# Nanobody substitutions at the interface with a CGCGG family RiPP protein

The starting design is a 113-residue nanobody (VHH) modelled against a largely helical face of a CGCGG family rSAM-modified RiPP protein, whose sequence here may be a single domain. All structures, and all gains, losses and neutral effects described below, are computed estimates rather than measurements.

Target sequence: METSPSSEEHHDNSWSVNLEQPRHEGDRERIVEEAISAVERTAAGNHVNVVTHGECGHPEEYLLDALERALDGIEVEYVDRCGCGGHVTRVHV

Starting design: DVQLQASGGGSVQAGGSLRLSCVASQNGILSFLAGWYRQVPGSQRERVALILDDSPSYAGSVEGRFTISRDNAKNSIYLQMNNLKPEDSAVYYCRAYYRGSYWGQGTQVTVSS

Co-folded model of the target and the binder:
Amino acid sequence: METSPSSEEHHDNSWSVNLEQPRHEGDRERIVEEAISAVERTAAGNHVNVVTHGECGHPEEYLLDALERALDGIEVEYVDRCGCGGHVTRVHV
Amino acid sequence: DVQLQASGGGSVQAGGSLRLSCVASQNGILSFLAGWYRQVPGSQRERVALILDDSPSYAGSVEGRFTISRDNAKNSIYLQMNNLKPEDSAVYYCRAYYRGSYWGQGTQVTVSS
Repeated sequence: METSPSSEEHHDNSWSVNLEQPRHEGDRERIVEEAISAVERTAAGNHVNVVTHGECGHPEEYLLDALERALDGIEVEYVDRCGCGGHVTRVHV
Repeated sequence: DVQLQASGGGSVQAGGSLRLSCVASQNGILSFLAGWYRQVPGSQRERVALILDDSPSYAGSVEGRFTISRDNAKNSIYLQMNNLKPEDSAVYYCRAYYRGSYWGQGTQVTVSS
């Protein structure tokens, strides 16, 4: 389960990845790496919503810039807090 | 043309140590998010260690035994592997993320009892 928890399969539609698992607590490095992996598995013309712990801080502090530095040809936006108290970042591929 | 070159693998007995190195052909490639992964035939590639800027993260199975480090002046990252176990036997790959994803060629680590 140290790779993608949902699938290694490429996603041909827009989807969401939940990075609020116990393994993500206090581990911004893992969150960033798994977010990049989720984007890499998303087909062009679609988006992935990346859901992260509120306790890891606001995604604008560590995630949005990291995605833009790691990947070309994407558009990253902060969407909102989810009802769970976390944050949703949307990456358009 | 960007290349990552991993080296330092080999055979050791259980309890031994190895130090892996990964050198990039271009500056900056290893300066942001980089890491080490490992794979045995027939299994998924497993994350071993990551370094984001200067903050490391480790898989639970290697916690306390492995240390990732970076030397930007040498355009390199390292994995110091101590107290090696037979379960650590695998092909080890380095990876970097900077305006794309880059993989190194694997280096074999074999730990015998």

Residues are numbered sequentially along each chain, not by an antibody scheme.

The binder's framework and CDR2 face an acidic helical stretch of the target. Binder Tyr37 and Tyr97 hydrogen-bond to target Glu33, while binder Arg47 forms salt bridges with target Glu33 and Glu34. Binder Leu50, Leu52 and Ser55 gather around target Glu29.

Binder Phe32, in CDR1, rests against target Ala66, Arg69 and Ala70. In CDR3, Arg99 and Gly100 make backbone hydrogen bonds to target Arg69 and Ala70, respectively. Binder Arg95 pairs with target Glu40, and binder Arg99 with target Asp72.

## 1. L33I + G100I

This variant underperforms the starting design in silico. Originally, binder Leu33 in CDR1 grazes target Val32, Glu33 and Ile36, and the Gly100 backbone bonds to target Ala70. With both isoleucines present, the binder cannot be placed reliably. A branched side chain could restrict the backbone at position 100, but the two effects are not separated.

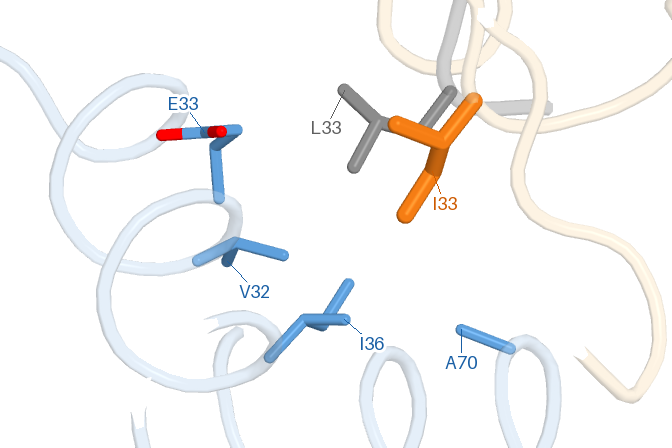
Close-up of L33I with target Val32, Glu33, Ile36 and Ala70, showing the old side chain in gray, the new one in orange and target residues in blue. Each close-up shows one of several predicted models, with close polar atoms joined by dashes; the text follows the consensus of the predictions, so the two can differ.

## 2. L52P

L52P is predicted to be strongly deleterious. Binder Leu52, in CDR2, lies against target Glu29 and Val32, whereas the proline variant has no dependable binding orientation. Proline shortens the hydrophobic reach toward the target and removes a backbone NH, so lost packing and a distorted CDR2 are both plausible causes.

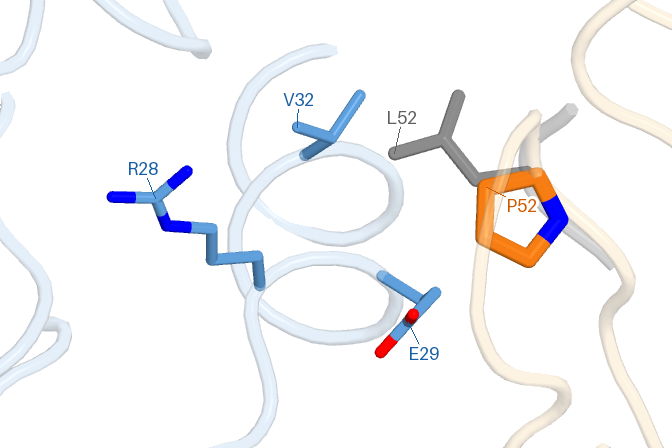
Close-up of L52P, with the variant laid onto the earlier design's pose, beside target Arg28, Glu29 and Val32.

## 3. Y98H + S101D

These CDR3 substitutions are computed to be unfavorable. Binder Tyr98 lightly contacts target Arg69 and Ala70, but His98 keeps no consistent contact. Asp101 puts a negative charge near target Glu40, which the neutral Ser101 only brushes. Repulsion between the carboxylates is a likely contributor, although the histidine may also carry a cost.

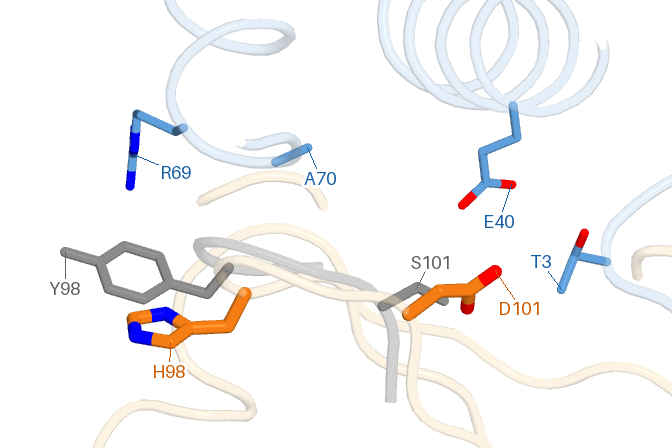
Close-up of Y98H + S101D with target Glu40, Arg69 and Ala70.

## 4. L30F + F32H + G100R

The triple variant is expected to be a much weaker binder, and its placement is uncertain. Binder Leu30 has no lasting target contact to lose, but the other sites do. Histidine makes position 32 more polar where phenylalanine covers target Ala66, Arg69 and Ala70. Arginine adds bulk and positive charge at position 100, whose backbone bonds to target Ala70, next to Arg69. Either could disrupt this patch.

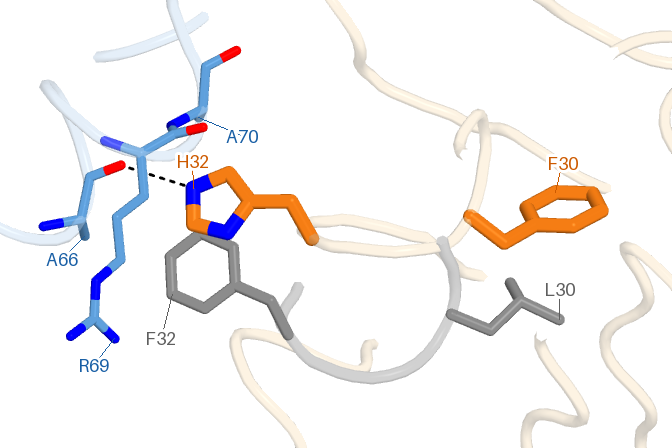
Close-up of L30F + F32H with target Ala66, Arg69 and Ala70.

## 5. L33V + Y97L

This pair is predicted to weaken binding. The shorter Val33 loses the light target contacts of binder Leu33. Leu97 still meets target Ile36 and now reaches Ala70, but it lacks the hydroxyl with which Tyr97 bonds to target Glu33. Elsewhere, binder Arg47 loses its salt bridge to target Glu34, and binder Ser57 its hydrogen bond to target Asp27. Hydrophobic contact alone may be an incomplete replacement for the tyrosine.

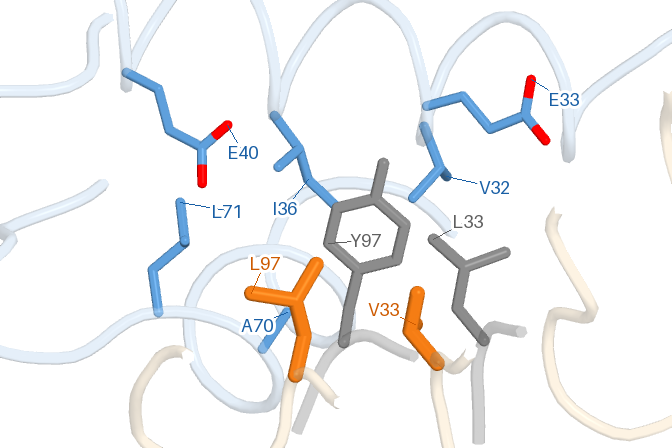
Close-up of L33V + Y97L with target Val32, Glu33, Ile36 and Ala70.

## 6. L52K + S55P

In silico, this CDR2 variant underperforms by a wide margin, and no reliable complex emerges. Lysine might seem suited to target Glu29, but it replaces a binder leucine that also covers the nonpolar target Val32. Proline removes the hydroxyl of binder Ser55, a residue that hydrogen-bonds to target Glu29, and it stiffens the loop. Neither substitution can be singled out.

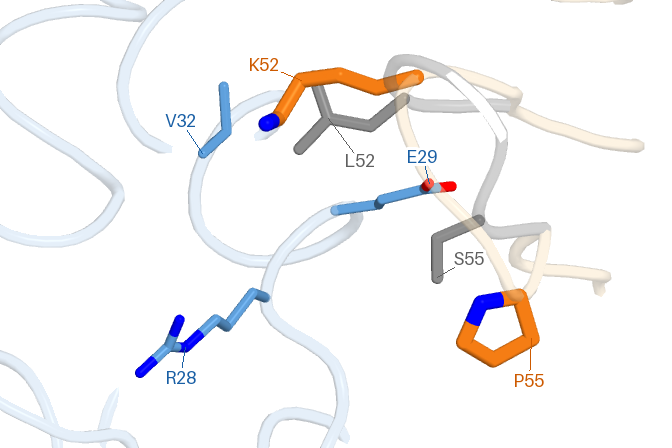
Close-up of L52K + S55P with target Arg28, Glu29 and Val32.

## 7. S55L

The computed effect of S55L is unfavorable. Binder Ser55 both touches and hydrogen-bonds to target Glu29, while the leucine variant has no well-defined binding mode. A larger, nonpolar side chain probably suits this spot beside a carboxylate poorly. The starting design remains the best design so far.

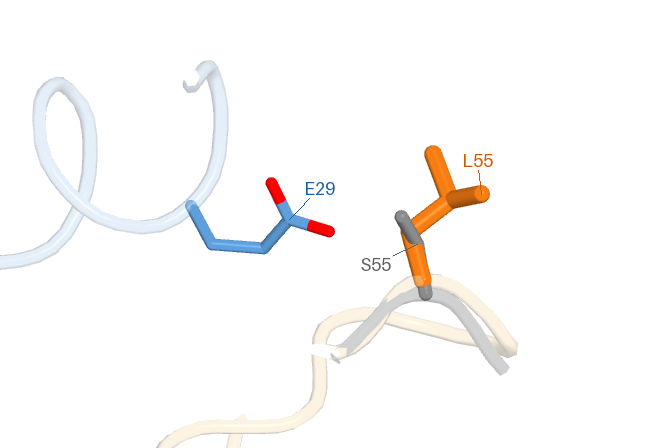
Close-up of S55L with target Glu29.

## 8. L50F + Y98L

This combination is predicted to be beneficial and becomes the best design so far. Binder Leu50, in CDR2, contacts target Glu29 and Glu33, whereas Phe50 settles against Glu33. Leu98, like the tyrosine it replaces, only skims target Arg69 and Ala70.

Binder Tyr97 shifts its hydrogen bond from target Glu33 to Glu40, and binder Ser101 also bonds to that glutamate. The salt bridge from binder Arg47 to target Glu34 is lost. The broader ring at position 50 may fit the helix surface better, but these mixed changes do not identify the source of the gain. Both substitutions are carried forward.

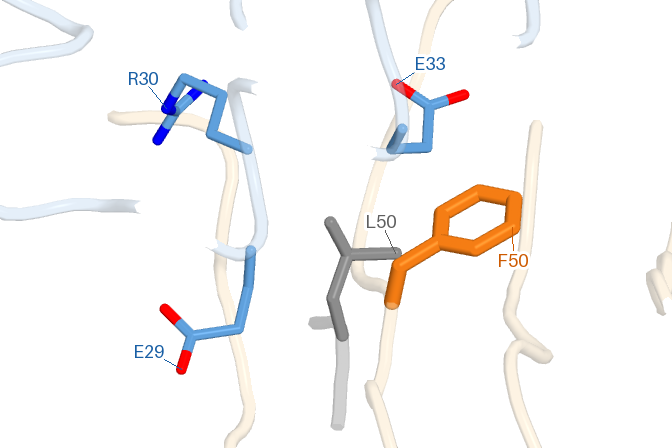
Close-up of L50F with target Glu29, Arg30 and Glu33.

## 9. F32L

Added to variant 8, F32L is expected to give a weaker binder. Binder Phe32 spans target Ala66, Arg69 and Ala70, while the smaller leucine retains Arg69 and Ala70 but loses Ala66. Neighboring binder Leu33 gains contact with target Glu33. In this arrangement, that gain apparently fails to offset the reduced coverage.

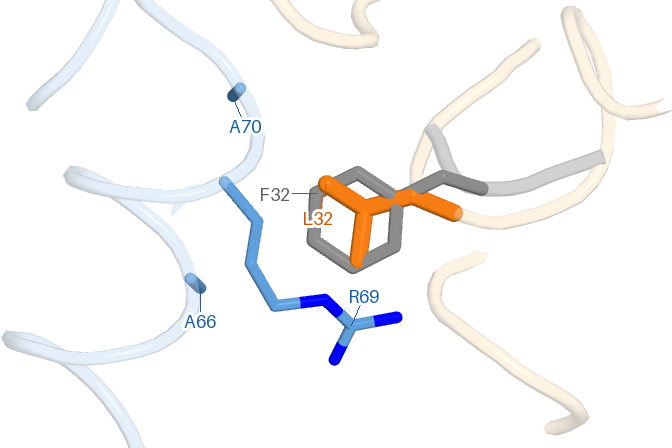
Close-up of F32L with target Ala66, Arg69 and Ala70.

## 10. F32L + D53T + Y58S

This variant outperforms variant 8 in silico and is the new best design so far. The binder shifts on the target, and Leu32 now reaches Ala66 as well as Arg69 and Ala70. In CDR2, Thr53 has the same marginal contact with target Arg69 as Asp53. Ser58 makes no persistent contact, whereas Tyr58 has a backbone hydrogen bond with target Arg30.

Binder Leu33 now nestles against target Glu29, Val32 and Glu33. In exchange, binder Ser55 loosens from target Glu29, Ser57 loses its bond to target Asp27, and Arg95 loses its salt bridge to target Glu40.

Because F32L alone is unfavorable, the gain appears to need at least one of the CDR2 substitutions. They may allow CDR1 to seat more closely. All three substitutions are retained.

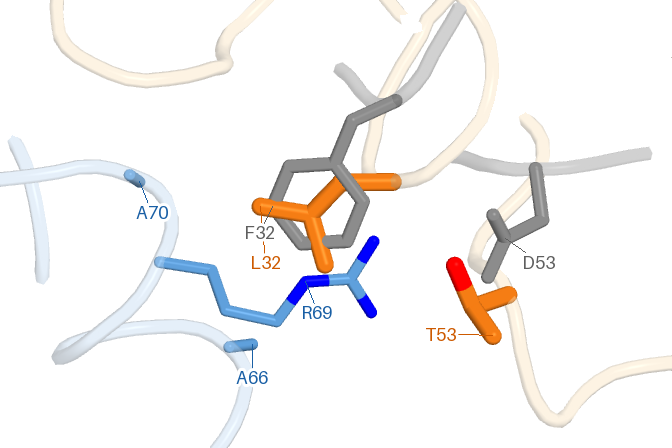
Close-up of F32L + D53T with target Ala66, Arg69 and Ala70.

## 11. S55A + Y97K

Relative to variant 10, this pair is predicted to weaken binding sharply, and the complex is no longer modelled with confidence. Binder Ser55 is by now only loosely associated with target Glu29. Binder Tyr97, however, again hydrogen-bonds to target Glu33 and lies against Glu33 and Ile36. Lysine offers a complementary charge but no ring, so lost packing may contribute, although the alanine cannot be excluded as a cause.

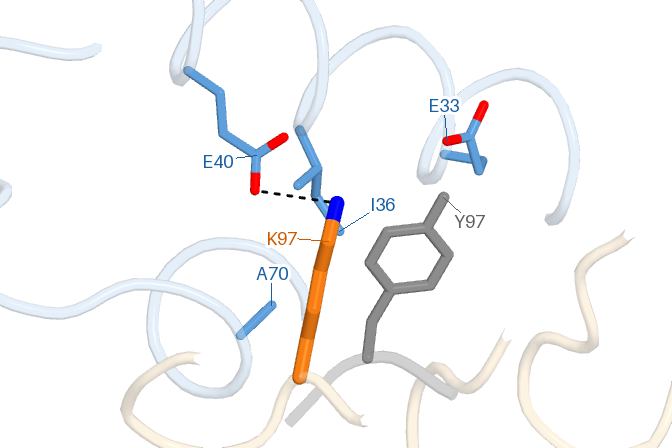
Close-up of Y97K with target Glu33, Ile36, Glu40 and Ala70.

## 12. L98Y

Restoring the original tyrosine is computed to be favorable, making this the best design so far. Both Leu98 and Tyr98 of the binder rest against target Arg69, but an aromatic ring may offer a better surface for an arginine side chain. Binder Ser101 regains a hydrogen bond to target Glu40, and framework Gln44 gains contact with target Thr3.

The result hints that L50F supplies the gain in variant 8, although the surrounding sequence differs.

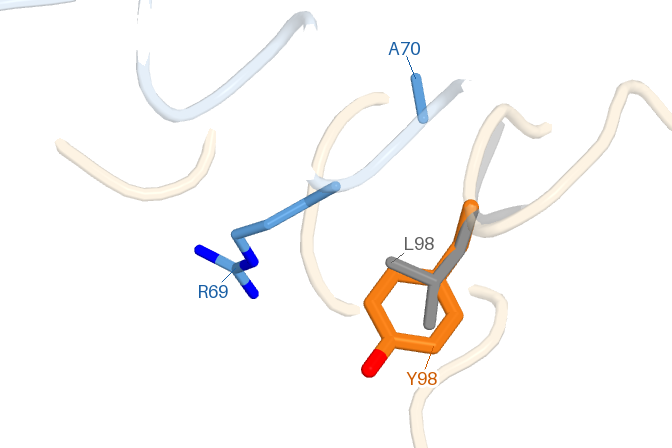
Close-up of L98Y with target Arg69 and Ala70.

## 13. F50S + R99L + S101L

Against variant 12, these substitutions are predicted to be highly deleterious, leaving the binder without a credible position. Ser50 removes the ring that now covers target Glu29 and Glu33. Leu101 removes the hydroxyl that can bond to target Glu40. Binder Arg99 holds target Arg69 and Ala70 through its backbone, so leucine could in principle keep those bonds, but it gives up a positive charge facing an acidic target. The individual costs are unresolved.

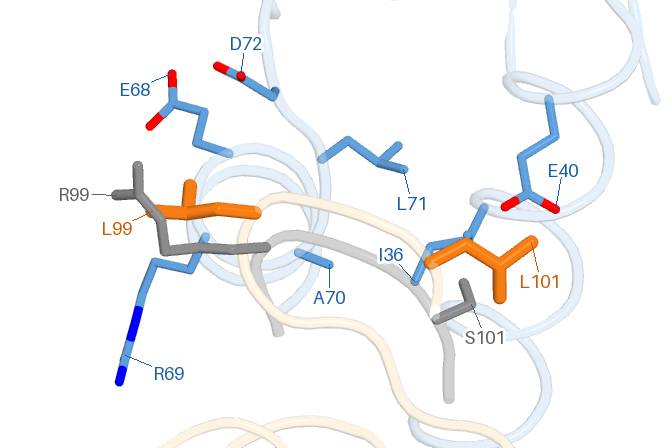
Close-up of R99L + S101L with target Glu40, Arg69, Ala70 and Asp72.

## 14. L33F + S55T

A much weaker binder is expected from this pair. Binder Leu33 fits against target Glu29, Val32 and Glu33, and Ser55 sits at the fringe of Glu29. After substitution, no trustworthy arrangement is found. Phenylalanine may be too large for the space that leucine fills, while threonine adds a branch that could alter CDR2.

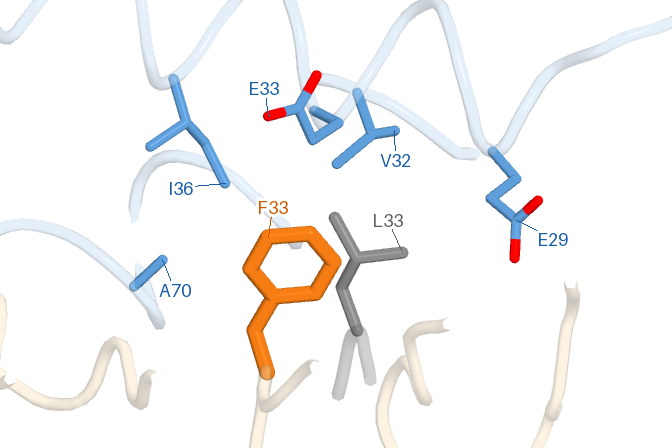
Close-up of L33F with target Glu29, Val32, Glu33 and Ile36.

## 15. Y98I

Y98I markedly underperforms in silico. Binder Tyr98 leans on target Arg69, whereas isoleucine only brushes Arg69 and Ala70. Binder Ser101 loses its hydrogen bond to target Glu40, Tyr37 its packing against target Glu33, and Gln44 its packing against target Thr3. Together with variant 12, this suggests that tyrosine supports the wider interface better than an aliphatic side chain does.

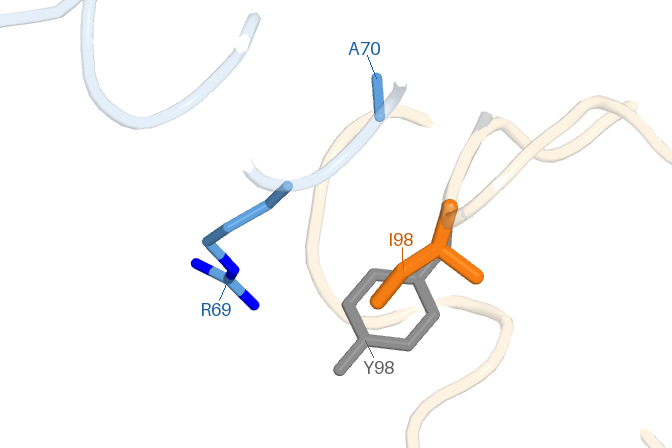
Close-up of Y98I with target Arg69 and Ala70.

## 16. L32P + Y97H + S101L

This set is computed to be very unfavorable and yields no convincing docked structure. Proline replaces the binder leucine covering target Ala66, Arg69 and Ala70, and may distort CDR1. Histidine is shorter than Tyr97 and may be unable to span target Glu33 and Ile36. Leu101 again lacks a hydroxyl for target Glu40. Any of these changes could contribute.

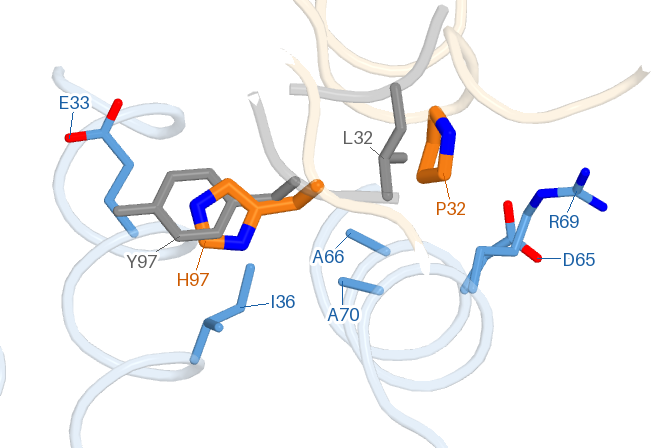
Close-up of L32P + Y97H with target Glu33, Ile36, Ala66, Arg69 and Ala70.

## 17. S55H + R95H

The two histidines are predicted to weaken binding substantially. Binder His55 makes only glancing contact with target Arg28 and Glu29, much as Ser55 does with Glu29. His95, in CDR3, loses the slight contact of Arg95 with target Glu33.

The larger changes are indirect: binder Tyr97 loses both its hydrogen bond and its packing with target Glu33, and binder Tyr37 loses its packing there. Arg95 may help organize these tyrosines or offset the glutamate's charge, but its effect is not isolated.

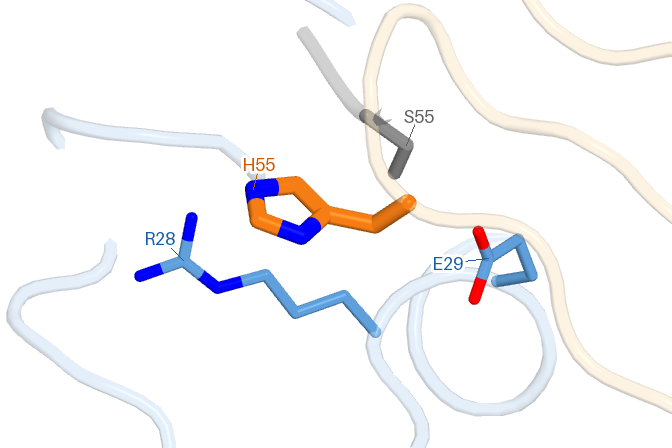
Close-up of S55H with target Arg28 and Glu29.

## Best design overall

Variant 12 is the best design, carrying F32L + L50F + D53T + Y58S. It far outperforms the starting design in silico, and its interface is predicted with confidence.

Final design: DVQLQASGGGSVQAGGSLRLSCVASQNGILSLLAGWYRQVPGSQRERVAFILTDSPSSAGSVEGRFTISRDNAKNSIYLQMNNLKPEDSAVYYCRAYYRGSYWGQGTQVTVSS

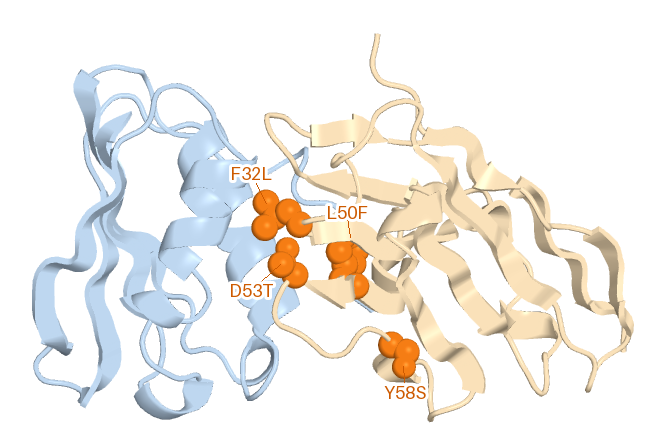
The whole final complex, with the target in pale blue, the binder in pale orange and side chains that differ from the start as orange spheres.

## What this target wants from a binder

The predictions favor close coverage of the target helix bearing Glu29, Val32, Glu33 and Ile36. Target Glu33 is central, with hydrogen bonds from binder Tyr37 and Tyr97 and a salt bridge from binder Arg47, which also pairs with target Asp27. Binder Leu33, Phe50 and Leu52 provide the surrounding hydrophobic surface. The framework's contribution is modelled but untested by substitution.

At target Ala66, Arg69 and Ala70, the models favor a hydrophobic residue at binder position 32, tyrosine at 98, and backbone hydrogen bonds from Arg99 and Gly100. Leucine at 32 is favored over phenylalanine only alongside D53T + Y58S. Near target Glu40, a small hydrogen-bond donor such as binder Ser101 appears suitable.

The predictions argue against proline at binder position 52, leucine at 55, and aliphatic replacements for Tyr98. With less certainty, because the substitutions come in combinations, they also disfavor resizing Leu33, replacing Tyr97, enlarging Gly100, or placing an acidic or nonpolar side chain at 101.